The target is the outer-membrane lipoprotein LolB from Idiomarina: MIQRRLFWVYLVVITSLTGCALPTPSEQASSTEVNQRIIDAHQQKLEQLQQWSLSGRMAVIQKQNKERDSFYINWHYQPHQQVIRFSHPLKGQLAKLTVDDSGALLTDSDDQERWAPSADALLYRLLGAAVPFEQLHHWVLGRKTNSLKSVSYHKDGTLAQSTIFHRGQNWQLNWFYDQDKVQTVTLPEQIHLESPVLLIKVQVNEWQ

The starting binder is an antibody Fv: VH: EVQLVESGGGLVKPGGSLKLSCAASGFTVGNAFMSWVRQTPEKRLEWVAMIHKNRSLVYYPDSVKGRFTISRDNAKNTLYLQMSSLRSEDTAMYYCARGKRSPYFDYWGQGTLVTVSA VL: DIQMTQSPASQSASLGESVTITCLASQTISKYLAWYQQKPGKSPQLLIYAASNLADGVPSRFSGSGSGTKFSFKISSLQAEDFVSYYCQQYFDEPLTFGGGTKLEIK

Predicted structure:
């Protein structure tokens, strides 16, 4: 009881509460009757995105006590490396997560380092929850992975909802898009990952 | 060509100490994950220490934590394992092992035998 | 700690046959699994990493598969030099842990 709960509380406390709530996303009806060619064409465009940067916000909500933590993120992705910087409007940079072939390294604001051979193992030790991080870099783009089950789509062929089974728990994934935004490749504005105990929201403010 | 050559093994009494060395060539020891892995007389493989690439981060299983210390000397391109408070269950062949990118081991030395007995 | 249960502990087979060795992890390790070969009197040698990727110079008769908790290692068309010992190893989390080994013997 003490071990994993203390790690979660410890990380949440040291990242501090943010005052900025994530915007409520626009909801779209999902459909099981979307043309597969539209779906495949969009997924093919997403496959061409090999490098990208995301600026936005992340919220972590503990469902039992409804405790909420929010922070700004800057996420730089390339095939062999991801760097995510977490920051707070008043405290500045809180932490940096680097994930590459060498594993996962978290550097806090005091330059103290924590490392594990895998990102999922590092996050489990820090958060006390089995977050499905390894494929998250696909899902923030709205890219389908083989692990997704019960997949549904919006009528424009973008991902809408799915489930995954990860480390003994079912996770619900939801994708939200800005229907008023014209984009060469349609990308999500917000993504939700939800388990029985945890809700993670990623809000995208800008793609590069 | 990558080579790893261990030395410093031998016979020691319980409670004693030994320092193992691993001379590396063909790569820079500081740029890889470096580990010590032992093989018991029953042929079981056990990881016993690791030092992170390009960092001073070190890791041990509970069975040796507090008794074993891994270190490296980048100028000599050499990895060390300082062992203390040795027990009979520490009897094993000790291998130096390289993880180029991740802690799976793409090169192993020939091993050095450590025997702990009265 | 993540325990790796390797089976069988020993296996007899003939030249040209195929064999499969299994490792079970006590919790998910995604695809963070390696396979090693060890010849008598020698140190282990890497065969497979990331569950299914052949290391450089490893013959294509060796293959690996699996993810999560169950992993398989297969040797197709056994050669004389293949009748040695094999180990799996997880590198998902420390402590790094190995399976108990499989000794492959010629019939």
């Amino acid at each position: 009881m003490i071990q994993r709960r203390l790690f979660w509380v410890y990380l949440v406390v040291i990242t501090s509460l943010t005052g900025c709530a994530l915007p409520t996303p626009s909801e779209q009806a999902s459909s099981t009757e979307v043309n597969q060619r539209i779906i495949d064409a969009h997924q093919q465009k997403l496959e061409q995105l090999q490098q990208w940067s995301l600026s936005g916000r992340m919220a972590v909500i503990q469902k039992q006590n409804k405790e909420r933590d929010s922070f700004y993120i800057n996420w730089h992705y390339q095939p062999h490396q991801q760097v995510i910087r977490f920051s707070h409007p008043l405290k500045g940079q809180l932490a940096k997560l680097t994930v590459d072939d060498s594993g996962a390294l978290l550097t806090d604001s005091d330059d103290q380092e924590r490392w594990a051979p895998s990102a999922d193992a590092l996050l489990y030790r820090l958060l006390g929850a089995a977050v499905p991080f390894e494929q998250l870099h696909h899902w923030v783009l709205g890219r389908k992975t083989n692990s997704l089950k019960s997949v549904s789509y919006h009528k424009d062929g973008t991902l809408a909802q799915s489930t995954i089974f990860h480390r003994g728990q079912n996770w619900q994934l939801n994708w939200f898009y800005d229907q008023d935004k014209v984009q060469t490749v349609t990308l999500p504005e917000q993504i939700h990952l939800e388990s029985p105990v945890l809700l993670i929201k990623v809000q995208v403010n800008e793609w590069q | 060509e990558v080579q790893l050559v261990e030395s410093g093994g031998g016979l020691v009494k319980p409670g004693g100490s030994l320092k193992l060395s691993c001379a590396a060539s063909g790569f820079t020891v500081g740029n890889a994950f470096m580990s010590w892995v032992r093989q018991t007389p029953e042929k079981r493989l056990e990881w016993v220490a690791m030092i992170h690439k390009n960092r001073s981060l070190v890791y041990y299983p509970d069975s040796v934590k507090g008794r074993f210390t891994i270190s490296r000397d980048n100028a000599k391109n050499t990895l060390y394992l300082q062992m203390s408070s040795l027990r009979s269950e520490d009897t094993a062949m000790y291998y130096c092992a390289r993880g180029k990118r991740s802690p799976y081991f793409d090169y192993w030395g020939q091993g050095t035998l450590v025997t702990v007995s009265a | 700690d993540i325990q790796m249960t390797q089976s069988p502990a020993s296996q007899s087979a003939s030249l040209g046959e195929s064999v499969t060795i299994t490792c079970l992890a006590s919790q998910t390790i995604s695809k963070y699994l390696a396979w090693y070969q060890q010849k008598p009197g020698k140190s282990p040698q890497l065969l497979i990493y990331a569950a299914s990727n052949l290391a450089d110079g490893v013959p294509s008769r060796f293959s690996g598969s699996g993810s999560g908790t169950k992993f398989s290692f297969k040797i197709s068309s056994l050669q004389a030099e293949d009748f040695v010992s094999y180990y799996c190893q997880q590198y998902f989390d420390e402590p790094l842990t190995f399976g108990g080994g499989t000794k492959l013997e010629i019939k």

The site spans target strands (L105, E113, W115, H166), loops (D101, S102, P117, S118, R167) and helices (D120, A121, R125, E134, Q135). Binder residues are marked HC for heavy chain or LC for light chain, and numbering is sequential along each chain.

All structures here, and all effects on binding, are computed rather than measured. Each mutant is made from and compared with the parent, the best design so far, which only a better mutant replaces.

## HC F33L

Does the HC F33L mutant bind LolB less well than the parent?

Prediction: Yes, less well. In CDR-H1, HC F33 rests against target S102 and W115, while leucine reaches only S102. Hydrogen bonds from HC K53 and the HC R101 backbone to target S102 also disappear. The broad aromatic ring probably spans this patch better than leucine can.

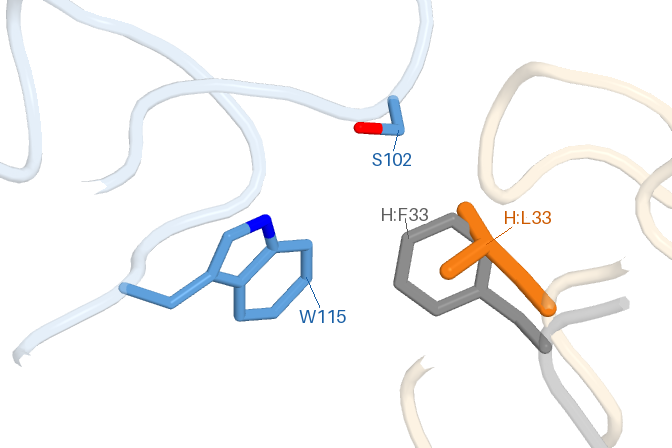
HC F33L with target S102 and W115, showing the old side chain in gray, the new one in orange and target residues in blue. Each close-up shows one of several predicted models, with close polar atoms joined by dashes; the text counts only contacts that most of the models share.

## HC S102T

Compared with the parent, does HC S102T improve binding?

Prediction: No, binding declines sharply. HC S102 in CDR-H3 hydrogen-bonds to the backbone of target D101. Threonine loses that bond and lies against target S102 instead. It still has a hydroxyl, but its extra methyl group may force that hydroxyl out of position.

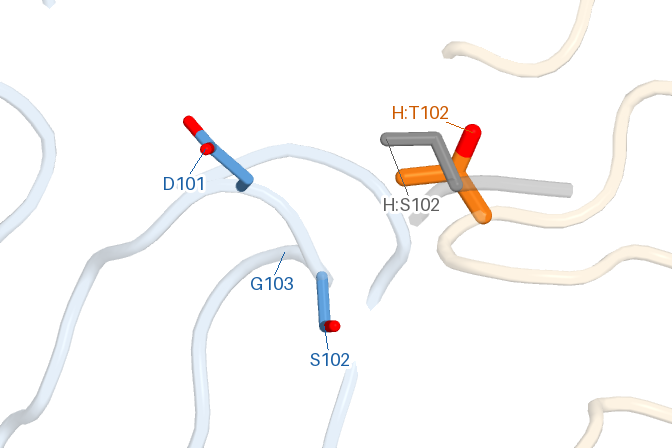
HC S102T with target D101, S102 and G103.

## LC D93L

Is binding enhanced by LC D93L?

Prediction: No, it is greatly diminished. LC D93 in CDR-L3 touches target A121 and forms a salt bridge with target R125. The mutant cannot be placed reliably on LolB, so its contacts are unknown. A branched, nonpolar leucine may fit poorly against this helix.

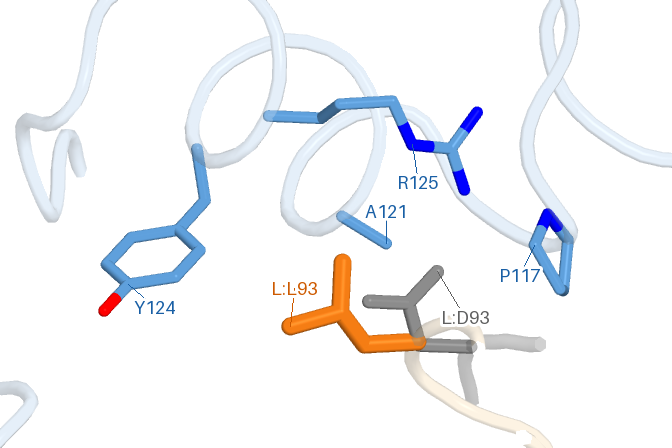
LC D93L with target P117, A121, Y124 and R125.

## HC R55F

Relative to the parent, is HC R55F a tighter or a looser binder?

Prediction: Much looser. HC R55 in CDR-H2 lies against target L105 and pairs its charge with target E113. The mutant's binding position is uncertain. Phenylalanine could suit the leucine but offers the glutamate no positive charge, a plausible reason for the loss.

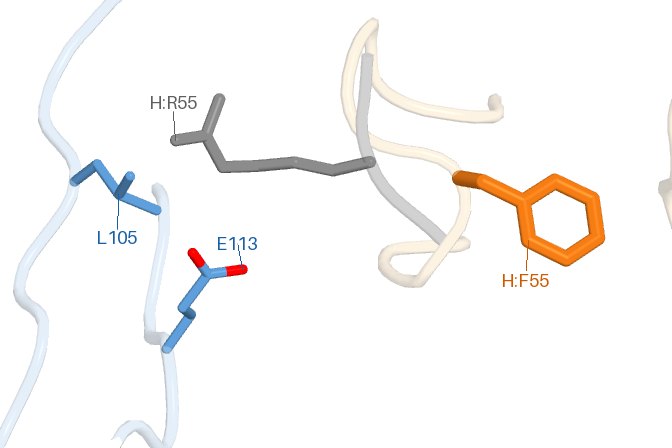
HC R55F, laid onto the parent's pose, with target L105 and E113.

## HC M50A

How does HC M50A change binding?

Prediction: It erodes binding severely. HC M50 in CDR-H2 is among the side chains surrounding target W115, and with alanine no dependable complex emerges. Cutting methionine back to a methyl group likely leaves a gap beside the tryptophan.

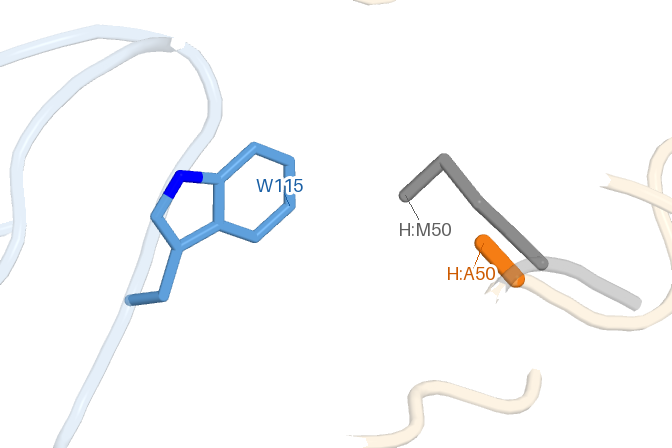
HC M50A with target W115.

## HC Y59W

Does HC Y59W bind less well than the parent?

Prediction: Yes, far less well. HC Y59 in CDR-H2 contacts target W115, and so does the new tryptophan, so the contacts do not explain the drop. Being aromatic is apparently not enough here.

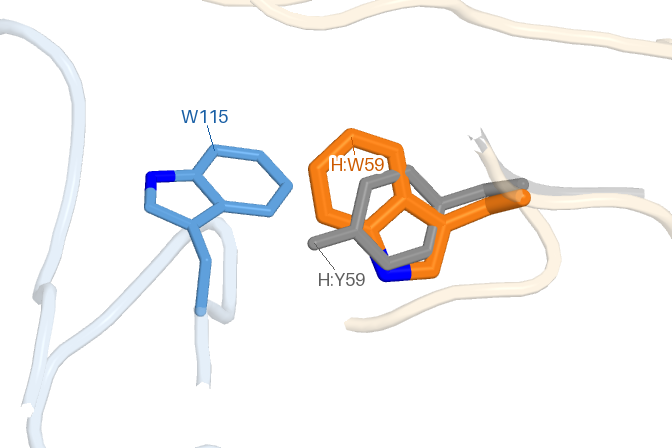
HC Y59W with target W115.

## LC S30E

Does LC S30E improve on the parent's binding?

Prediction: No, binding declines steeply. LC S30 in CDR-L1 hydrogen-bonds to target E134, while the mutant has no trustworthy pose. Glutamate would bring a negative charge near acidic target E134 and D120, so repulsion is a likely cause.

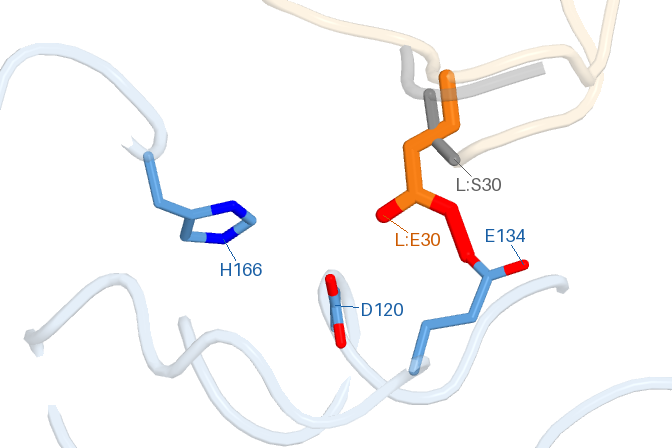
LC S30E with target D120, E134 and H166.

## HC F33R

Does HC F33R enhance binding?

Prediction: No, it greatly diminishes it. The change removes the ring that meets target S102 and W115, and where arginine would settle is unclear. Together with HC F33L, this suggests that the patch prefers a flat aromatic face to an aliphatic or charged chain.

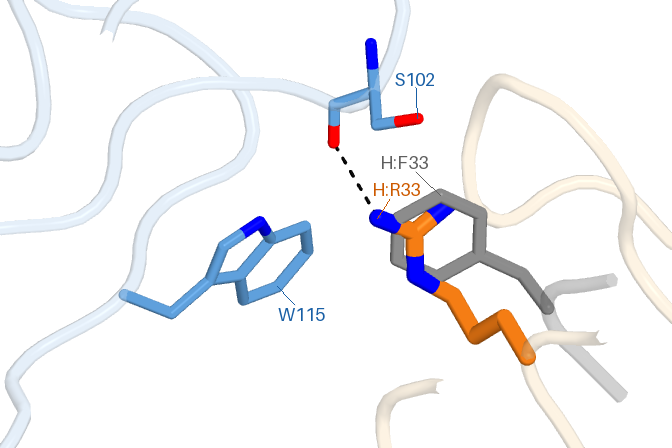
HC F33R with target S102 and W115.

## HC L57Y

Is HC L57Y a tighter or a looser binder than the parent?

Prediction: Far looser. HC L57 in CDR-H2 sits against target E113. The mutant yields no reliable arrangement to inspect, but the larger tyrosine may crowd the region where HC R55 meets the same glutamate.

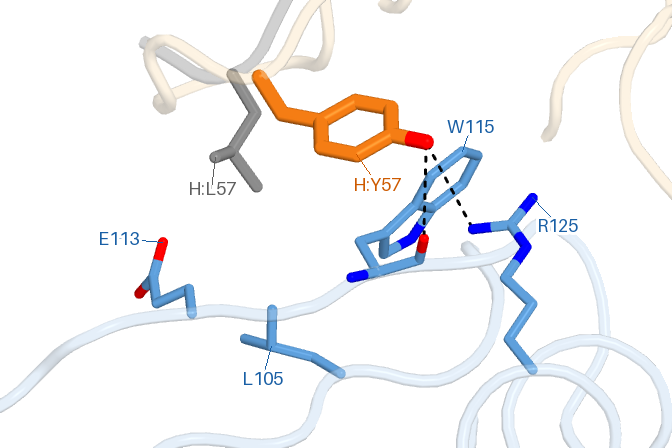
HC L57Y with target L105, E113, W115 and R125.

## HC Y59N

What does HC Y59N do to binding?

Prediction: It erodes binding heavily. Tyrosine's contact with target W115 is gone, and asparagine finds no lasting partner. Hydrogen bonds also vanish between HC R101 and target S102, LC S30 and target E134, and LC F92 and target S118, although LC D93 gains packing against target R125. With both larger and smaller replacements faring poorly, tyrosine's particular shape seems to matter.

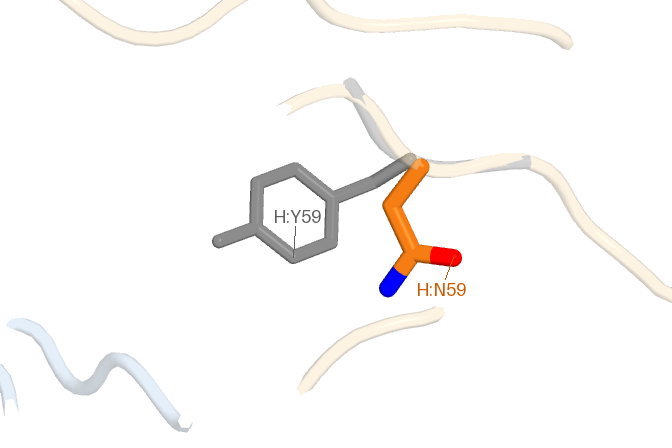
HC Y59N, with the parent laid onto the mutant's pose and no target residue close enough to draw.

## LC Y32T

Does LC Y32T bind less well than the parent?

Prediction: Yes, less well. LC Y32 in CDR-L1 leans on target S118, whereas threonine makes no consistent contact with LolB. It is probably too short to reach this loop.

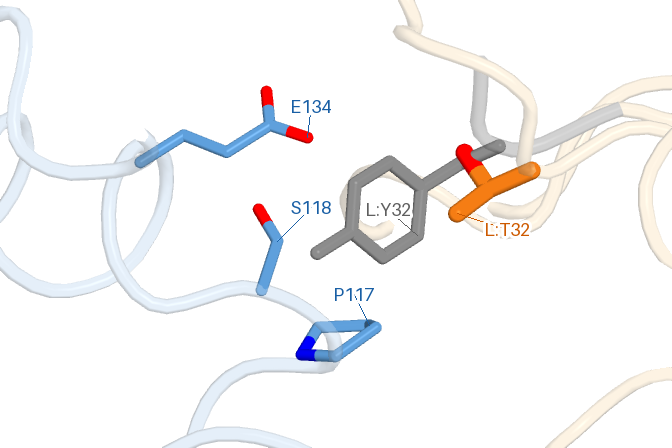
LC Y32T with target P117, S118 and E134.

## LC Y32R

Compared with the parent, does LC Y32R show improved binding?

Prediction: Yes, binding improves. Tyrosine's contact with target S118 gives way to a hydrogen bond from arginine to the backbone of target P117. The gain comes even though HC K53 and HC R101 lose their hydrogen bonds to target S102, and LC F92 leaves target A121. A long, positive hydrogen-bond donor plausibly suits a backbone carbonyl in acidic surroundings. LC Y32R is carried into the new parent.

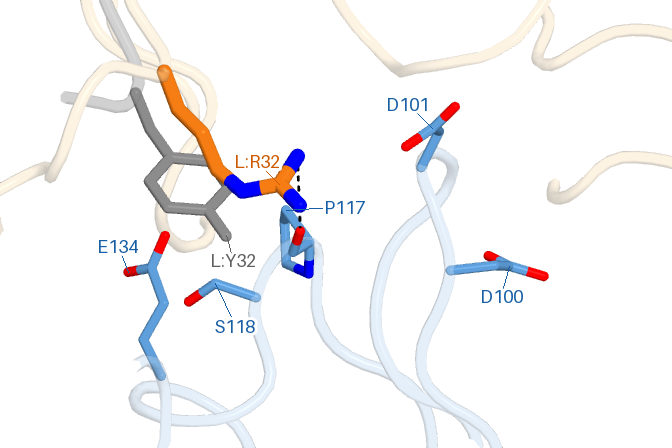
LC Y32R with target D100, D101, P117, S118 and E134.

## LC T28D

Is binding enhanced by LC T28D?

Prediction: No, it is essentially unaltered. LC T28 in CDR-L1 only grazes target H166 and R167, and aspartate just brushes H166. The position seems too peripheral for the new charge to help, and threonine stays.

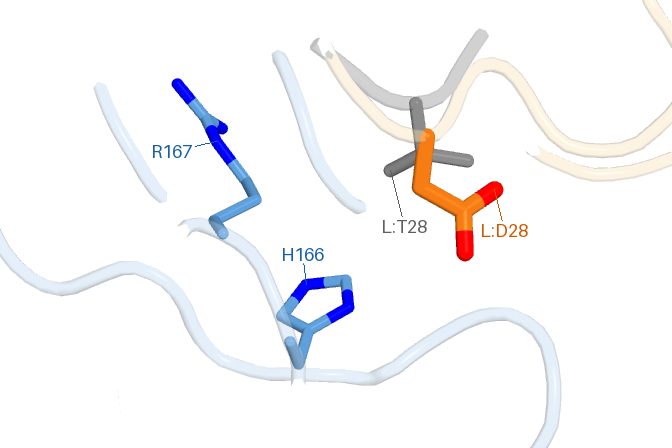
LC T28D with target H166 and R167.

## LC D93M

Relative to the parent, does LC D93M bind more tightly or more loosely?

Prediction: Neither; affinity is about the same. Methionine keeps the contact with target A121 but gives up the salt bridge to target R125. Also lost are the hydrogen bond from LC R32 to target P117 and the backbone-to-backbone bond between LC F92 and target S118. The contacts do not explain why this costs so little.

The salt bridge thus appears dispensable in this parent. Flexible methionine may fit where branched leucine does not, though LC D93L comes from a parent without LC Y32R. Aspartate stays.

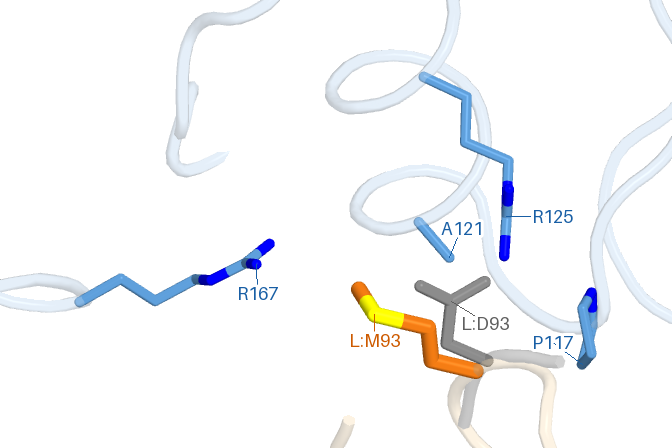
LC D93M with target P117, A121, R125 and R167.

## LC S30Y

Briefly, how does LC S30Y affect binding?

Prediction: It boosts binding. Where serine hydrogen-bonds to target E134, tyrosine bonds to target D120 and lies against target D120, E134 and Q135. Its ring probably covers more of this helical surface, while its neutral hydroxyl suits an acidic patch that would repel glutamate. LC S30Y joins LC Y32R in the parent.

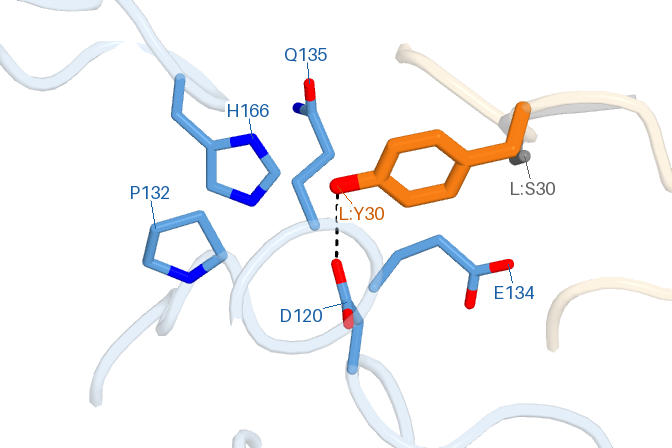
LC S30Y with target D120, P132, E134, Q135 and H166.

## HC T28S

Does HC T28S bind less well than the parent?

Prediction: No, about as well. Neither threonine nor serine at this CDR-H1 position keeps in contact with LolB, which likely explains the indifference. The change is not carried forward.

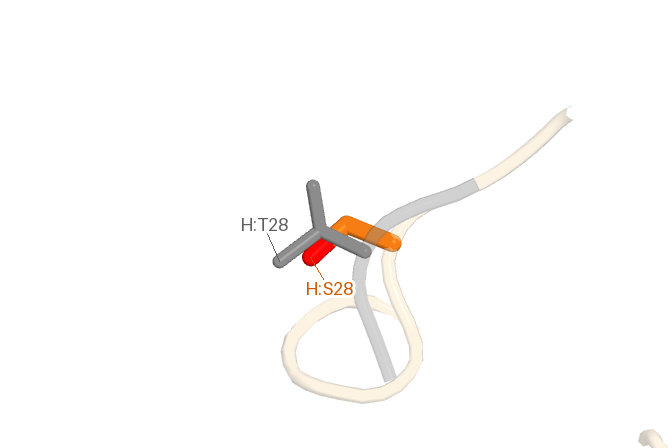
HC T28S, with no target residue close enough to draw.

## The best design

The best design is LC S30Y + LC Y32R: VH: EVQLVESGGGLVKPGGSLKLSCAASGFTVGNAFMSWVRQTPEKRLEWVAMIHKNRSLVYYPDSVKGRFTISRDNAKNTLYLQMSSLRSEDTAMYYCARGKRSPYFDYWGQGTLVTVSA VL: DIQMTQSPASQSASLGESVTITCLASQTIYKRLAWYQQKPGKSPQLLIYAASNLADGVPSRFSGSGSGTKFSFKISSLQAEDFVSYYCQQYFDEPLTFGGGTKLEIK

It is predicted to bind far better than the starting Fv, and its interface is modelled with confidence. In this complex, LC R32 rests on target S118 and forms a salt bridge with target E134, in place of its earlier bond to target P117. A side chain's partners can shift when a neighbor changes.

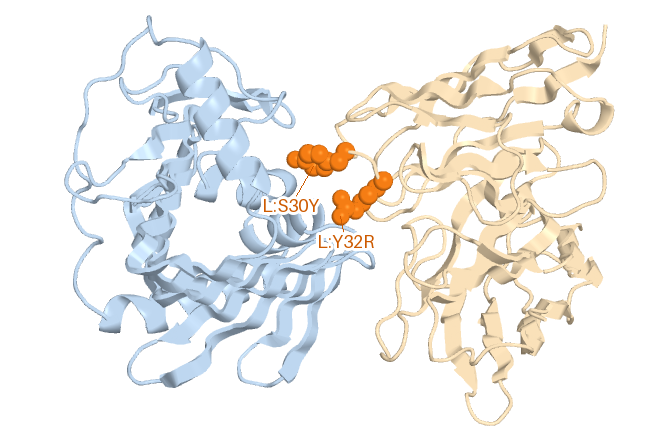
The whole final complex, with LolB in pale blue, the binder in pale orange and the side chains of LC S30Y + LC Y32R as orange spheres.

## What LolB wants from a binder

The predictions favor a closely fitted cradle around target W115: an aromatic ring at HC F33, a long nonpolar chain at HC M50 and tyrosine at HC Y59. HC H52 also hydrogen-bonds to this tryptophan, though no mutant tests it. Nearby, they favor positive HC R55 opposite target E113, leucine over tyrosine at HC L57, and the small hydroxyl side chain of HC S102 against the backbone of target D101.

Toward target S118, D120 and E134, they favor side chains that reach far and donate hydrogen bonds, namely LC Y30 and LC R32. LC F92 holds target S118 and LC E94 pairs with target R125, both untested, while LC D93 can give way to methionine in the presence of LC R32.

They disfavor a negative charge at LC position 30, a short side chain at LC 32, leucine at LC 93, added bulk at HC 57 or HC 102, loss of the charge at HC 55, and reshaping the cradle around target W115.